Designing a nanobody against a Vitis glutaredoxin domain-containing protein

Target sequence: MKCGITLTLFVLTASLCLPSSAAADHSSSDAAADFVKKTISSHKIAIFSKSYCPYCKRAKAVFKELNQVPYVVELDQREDGWNIQDALSGMVGRRTVPQVFINGKHIGGSDDTVEAYQSGDLAKLLGIAEEDSDDL

Starting nanobody sequence: QVQLQESGGGLVQAGGSLRLSCAASGSLSSLTVMGWYRQAPGKQRELVAAILYDGDTKYANSVKGRFTISRDNAANTVYLQMNSLKPEDTAVYYCNVDDDENGTGWIDYWGQGTQVTVSS

Structure prediction before any mutation:
């Protein structure tokens, strides 16, 4: 079966291929997508952020209230930050920051994070939910 | 809703200077961040400089001491003064504005880019 070779040949006519760079291994856009996927899978809490963004600061403050330390990718402080943001937007359908992930699950932006915090869902996802189990 | 118009790019000899300008139109919040990114052929788009509404600035290490960012909040315009230009500064320079997207998040807006070419 020549599926891999067919994909390579199809890149030569790339105007009809998914412009997603799916056929171009480890180009700069592929490297950014790989970074996003690895970051999400390697960290309990990952936040894609810009250091000066007020919504990003709000999302971080939620985790501070829960005594949790997120892994934060500050897109404005990286040379590849634009490519990371572009790859991330292709995965989540939005270019906004912040974008929050817990245990590989996309929570959403700042509003989604606050809502999850207020409902108690965030603490459950983190494995720190409050329990009233002192019934002795 | 936000439109960005860049100007000031061109061809310059090494050691020379250029001043880039970008005027933003449309509604901007009072917390906007304005800035400049660049992309050389075959390279990633990278931050060059950013300036917050309050005047706080950030620079890429490669341009510190040579480039100066400034903004005119009344004109919604950001400037990049580029001195002591090197061939390595050759790139398309993009104006960037980060601002509120109607409370749903903080979104980036981009200009079309202006070419800066530094000949040796």
């Amino acid at each position: 079966m020549k599926c891999g070779i067919t994909l390579t040949l199809f890149v030569l006519t790339a105007s009809l291929c998914l412009p997603s760079s799916a056929a171009a291994d480890h180009s700069s856009s592929d490297a950014a997508a790989d970074f996003v996927k690895k970051t999400i899978s390697s960290h309990k809490i990952a936040i894609f952020s810009k250091s000066y963004c007020p919504y990003c600061k709000r999302a971080k403050a939620v985790f501070k209230e829960l005594n949790q330390v997120p892994y934060v990718v500050e897109l404005d402080q990286r040379e590849d930050g634009w490519n990371i943001q572009d790859a991330l937007s292709g995965m989540v359908g939005r270019r906004t920051v912040p974008q929050v992930f817990i245990n590989g699950k996309h929570i959403g932006g700042s509003d989604d994070t606050v809502e999850a915090y207020q409902s108690g869902d965030l603490a459950k996802l983190l494995g720190i939910a409050e329990e009233d189990s002192d019934d002795l | 809703q936000v439109q960005l118009q860049e100007s000031g790019g061109g061809l310059v000899q090494a050691g020379g200077s250029l001043r880039l300008s970008c005027a933003a139109s449309g509604s901007l919040s009072s917390l906007t961040v304005m800035g400049w990114y660049r992309q050389a052929p075959g390279k990633q788009r990278e931050l060059v400089a950013a300036i917050l509404y309050d005047g706080d600035t950030k620079y890429a290490n490669s341009v510190k001491g040579r480039f100066t960012i400034s903004r005119d909040n009344a004109a919604n315009t950001v400037y990049l003064q580029m001195n002591s230009l090197k061939p390595e500064d050759t790139a398309v320079y993009y104006c960037n504005v980060d601002d509120d997207e109607n409370g749903t998040g903080w979104i980036d807006y981009w200009g079309q880019g202006t070419q800066v070419t530094v000949s040796s």

The site on this glutaredoxin domain-containing protein includes Y52, C53, P54 and Y55, the charged K50 and R95, and a loop running through V97. The nanobody meets it largely through CDR3, while its framework rests against the target's W82. Numbering is sequential along each chain, not an antibody scheme.

All structures and effects on binding here are a prediction model's estimates, not measurements. Each trial makes substitutions in the parent, the best design so far.

Problem 1. Binder L31 in CDR1 grazes target P54. Binder W106 in CDR3 covers target Y52 through Y55 and forms a backbone hydrogen bond with V97. What do L31I and W106Y do?

Solution. Computed binding rises sharply, and this becomes the parent. Y106 keeps the tryptophan's contacts, I31 settles against target Y55, and binder E101 and T104 gain contacts with target T96 and D111. A smaller ring may let CDR3 seat better, though either substitution could be responsible.

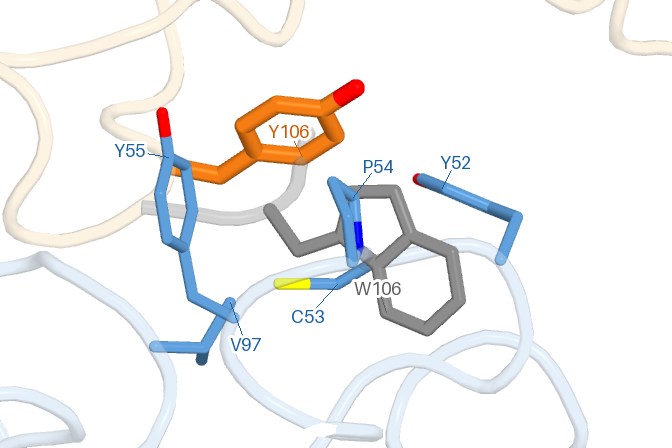
W106Y beside target Y52, C53, P54, Y55 and V97, with the old side chain gray, the new one orange and target residues blue. In every panel, a dashed line is a polar contact in that particular model; the text follows the consensus of the predictions, so the two can differ.

Problem 2. In CDR3, E101 touches target T96 and T104 touches target D111. How do E101Q and T104R fare?

Solution. The design ranks far worse. Q101 still touches T96, but R104 lies near target R94, so repulsion between positive charges is a likely cause.

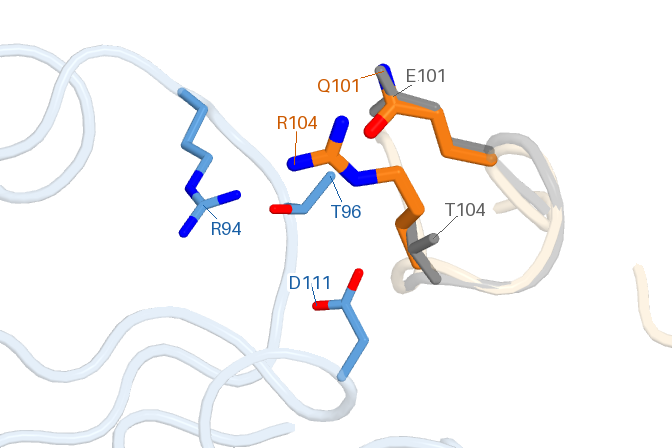
T104R and E101Q with target R94, T96 and D111.

Problem 3. In CDR3, D98 forms a salt bridge with target K50 and a hydrogen bond with target Y52, while D108 pairs with target R95. What follows from D98Y and D108Y?

Solution. Computed binding drops steeply, and the model cannot place the nanobody reliably. Neutral tyrosines cannot replace either charge pair, which probably matters.

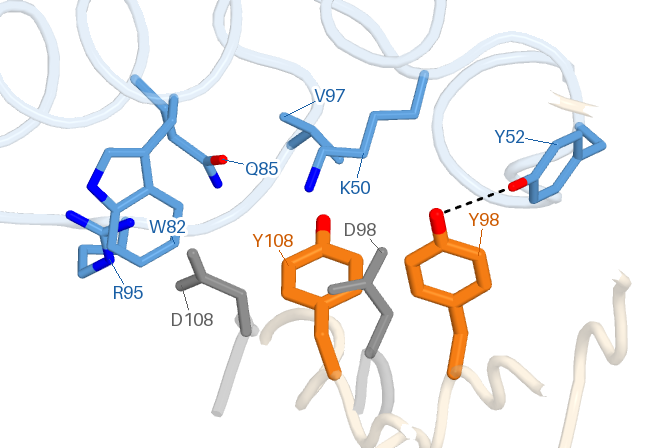
D98Y and D108Y near target K50, Y52 and R95.

Problem 4. Binder G105 brushes target Y55 and V97, and D108 pairs with target R95. What about G105P with D108Q?

Solution. This pair is expected to hurt badly, and no dependable pose emerges. Glutamine lacks the charge and proline restricts the backbone; either could unsettle CDR3.

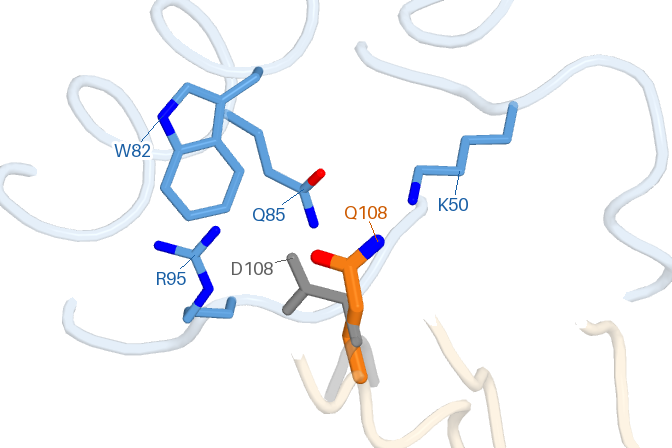
D108Q, laid onto the parent's pose, near target K50 and R95.

Problem 5. With the same contacts in place, how do G105I and D108V compare?

Solution. They rank far below the parent, with the placement uncertain. Valine cannot pair with target R95, and isoleucine may crowd the glycine's space.

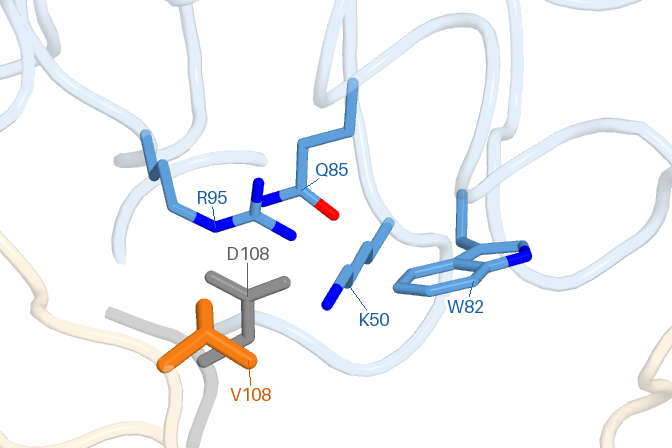
D108V near target K50, Q85 and R95.

Problem 6. Binder K58 in CDR2 forms a salt bridge with target D76, and Y106 covers target Y52 through Y55. What do K58I and Y106I do?

Solution. Computed binding goes up, making this the parent. I58 has no stable contact. I106 retains target C53, Y55 and the backbone bond to V97, while binder I31 gains target P54. Neither the ring nor this salt bridge appears essential, but the contacts do not explain the gain.

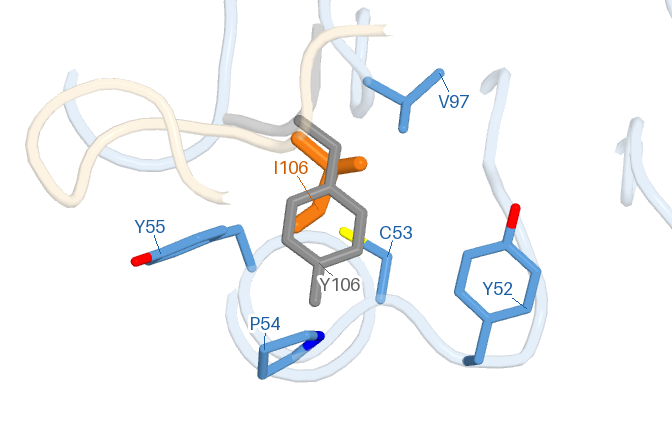
Y106I with target Y52, C53, P54, Y55 and V97.

Problem 7. Binder D98 engages target K50 and Y52, and I107 lies against target R95 and T96. What is the effect of D98Q and I107H?

Solution. The ranking is far worse, with no trustworthy pose. Glutamine can form hydrogen bonds but not the salt bridge, and histidine may fit less well than isoleucine.

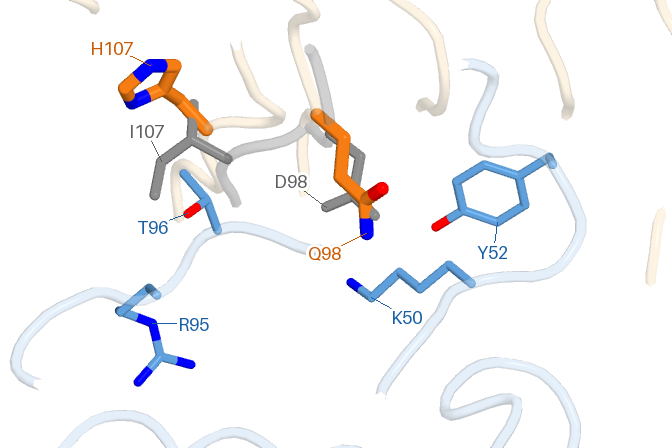
D98Q and I107H, laid onto the parent's pose, with target K50, Y52, R95 and T96.

Problem 8. Near D98 and its partners, binder D100 forms a hydrogen bond with target Y55. How do D98M and D100Y fare?

Solution. Computed binding falls a long way, and the docking becomes unreliable. Both short acids give way to larger neutral groups, probably disrupting the polar contacts.

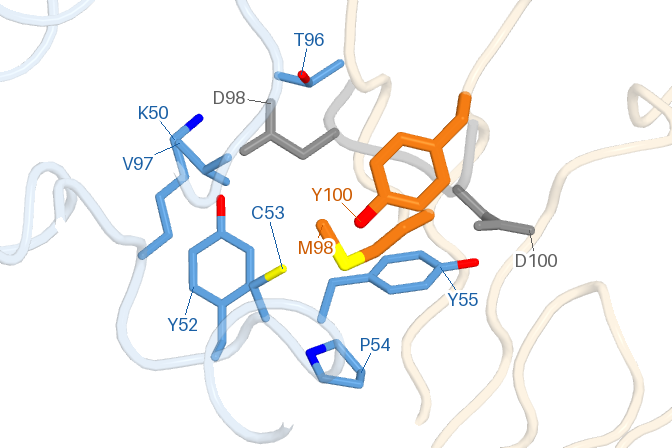
D100Y and D98M near target K50, Y52 and Y55.

Problem 9. Binder G105 lightly touches target Y55 and V97, and D108 bridges to target R95. What happens with G105S and D108E?

Solution. Again the design ranks far worse and lacks a convincing pose. Charge is conserved, so the aspartate's shorter reach may matter, or position 105 may tolerate no side chain.

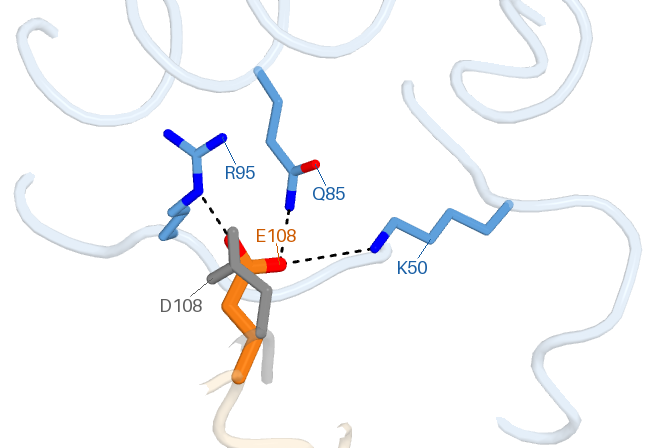
D108E near target K50, Q85 and R95.

Problem 10. Binder D100 bonds to target Y55, and I106 rests on target C53 and Y55. What do D100Y and I106S bring?

Solution. They are expected to hurt greatly, leaving the pose unresolved. Serine offers little hydrophobic surface, but D100Y has now accompanied two large losses and could be the cause.

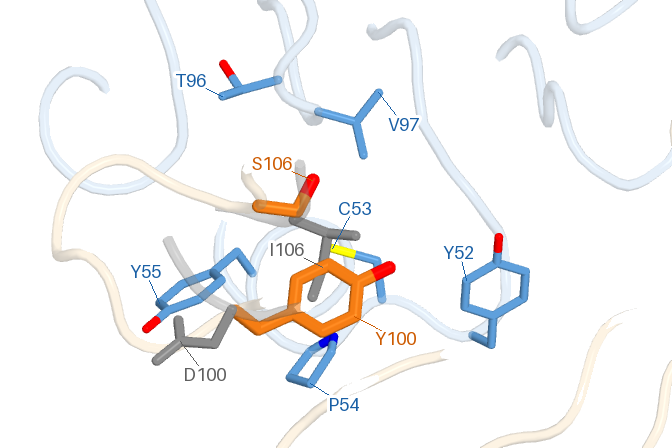
I106S and D100Y with target C53, Y55 and V97.

Problem 11. Binder L52 in CDR2 leans on target Y52, and D108 pairs with target R95. What about L52M with D108V?

Solution. Computed binding goes far down, with no reliable placement. Every design replacing D108 has done this, which casts more suspicion on valine than on methionine.

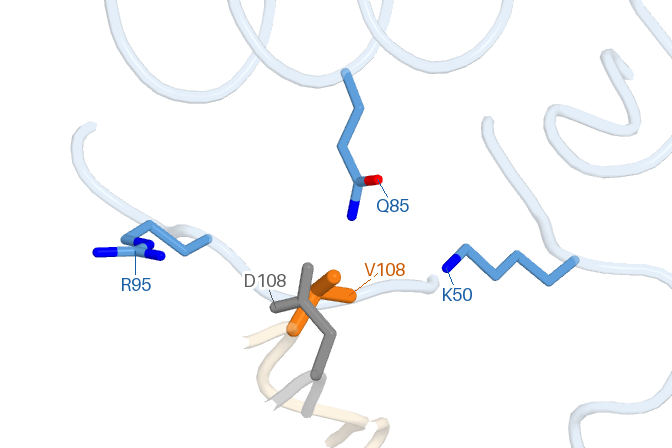
D108V with target K50, Q85 and R95.

Problem 12. Binder L52 touches target Y52, and G103 in CDR3 skims target Y55 and R58. How do L52V and G103A fare?

Solution. This design ranks better and becomes the parent. V52 keeps its contact, while neighboring binder Y53 now touches target P54 and bonds to the backbone of target Y52. Binder A103 and T104 form backbone hydrogen bonds with target D111 and S110, respectively. Valine may let CDR2 approach more closely and alanine may steady CDR3, but their contributions cannot be separated.

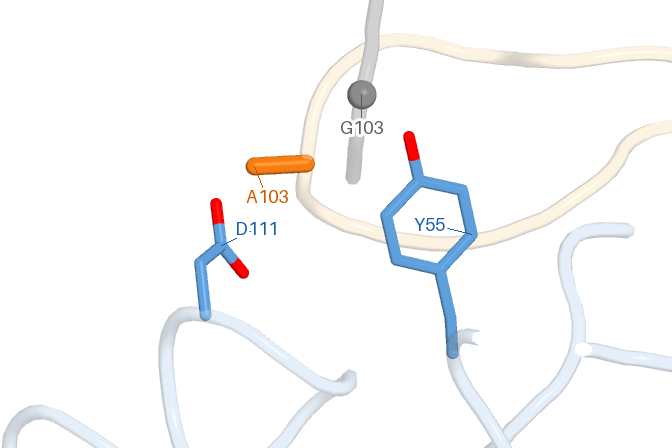
G103A with target Y55 and D111.

Problem 13. Binder I31 lies against target P54 and Y55, and V52 against target Y52. What follows from restoring both leucines with I31L and V52L?

Solution. Computed binding goes down. L31 keeps both contacts, but L52 only grazes target Y52. Binder Y53 loses its contacts, and I106 loses one it had regained with target Y52. Leucine at 52 may hold these loops farther out.

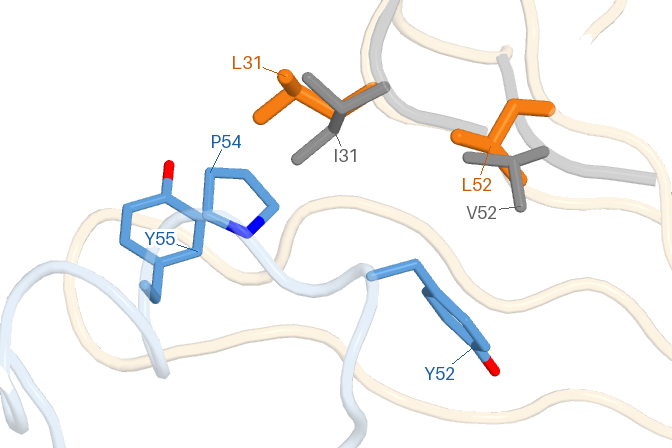
I31L and V52L with target Y52, P54 and Y55.

Problem 14. Binder G105 brushes target Y55, V97 and P98, while I106 fits among target Y52, C53, Y55 and V97. What do G105V and I106V do?

Solution. They rank far worse, and the pose is uncertain. Valine may underfill position 106, though the recurring losses when G105 changes suggest that the loop needs glycine's small size or flexibility.

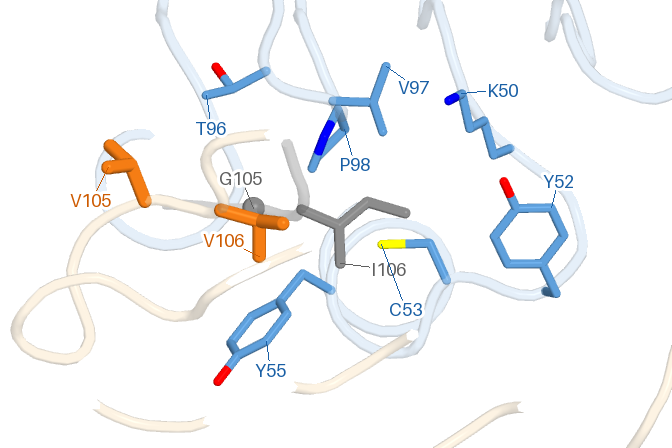
I106V and G105V near target Y52, C53, Y55, V97 and P98.

Problem 15. Binder I31 touches target P54 and Y55, while T104 forms hydrogen bonds with target D111 and the S110 backbone. How do I31L and T104Y compare?

Solution. The pair is expected to hurt. L31 keeps its contacts. Y104 retains the backbone bond and touches target R94 and D111, but loses the hydrogen bond to D111. That may explain the drop, although I31L is common to this loss and trial 13.

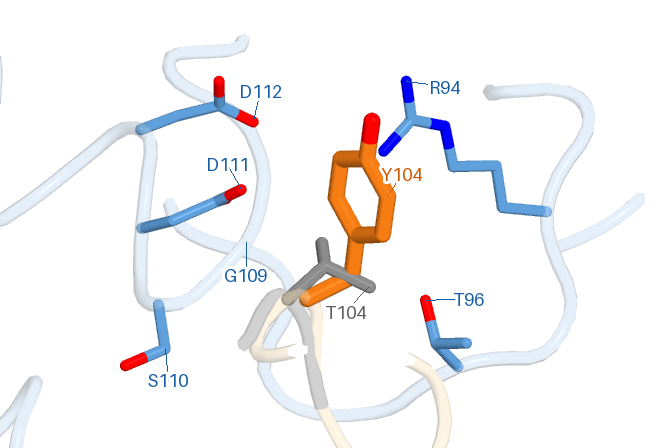
T104Y near target R94, S110 and D111.

The best design comes from trial 12. It carries L31I, L52V, K58I, G103A and W106I, ranks far better than the start, and has a confidently predicted interface.

Final sequence: QVQLQESGGGLVQAGGSLRLSCAASGSLSSITVMGWYRQAPGKQRELVAAIVYDGDTIYANSVKGRFTISRDNAANTVYLQMNSLKPEDTAVYYCNVDDDENATGIIDYWGQGTQVTVSS

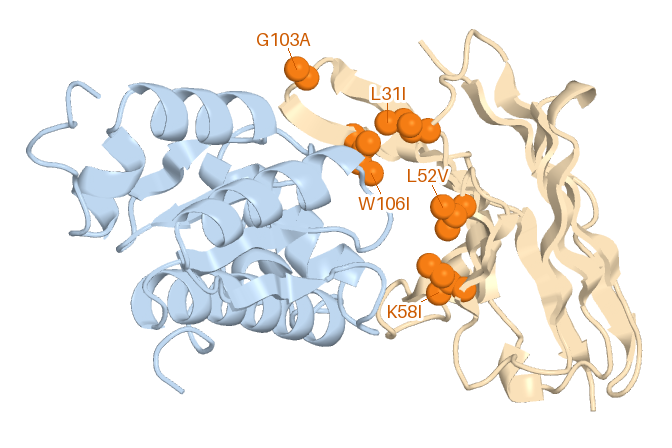
The final complex, with the target pale blue, the binder pale orange and side chains that differ from the start as orange spheres.

The predictions favor a CDR3 anchored by short acids: binder D98 against target K50 and Y52, D100 against target Y55, and D108 against target R95. They also favor glycine at 105. Every design replacing one of these ranks far worse, although each carries two substitutions, so individual blame remains an inference.

Around target Y52 through Y55, the model prefers branched hydrophobic residues at binder positions 31, 52 and 106, namely isoleucine, valine and isoleucine, with I58 also reaching target Y52 in the final complex. Binder A103 and T104 supply hydrogen bonds to target S110 and D111, I107 covers target R95 and T96, and framework Y37, R45 and W110 surround target W82. The predictions argue against replacing the anchoring acids, adding a side chain at 105, going smaller than isoleucine at 106, or placing bulk at 104, especially a positive charge beside target R94.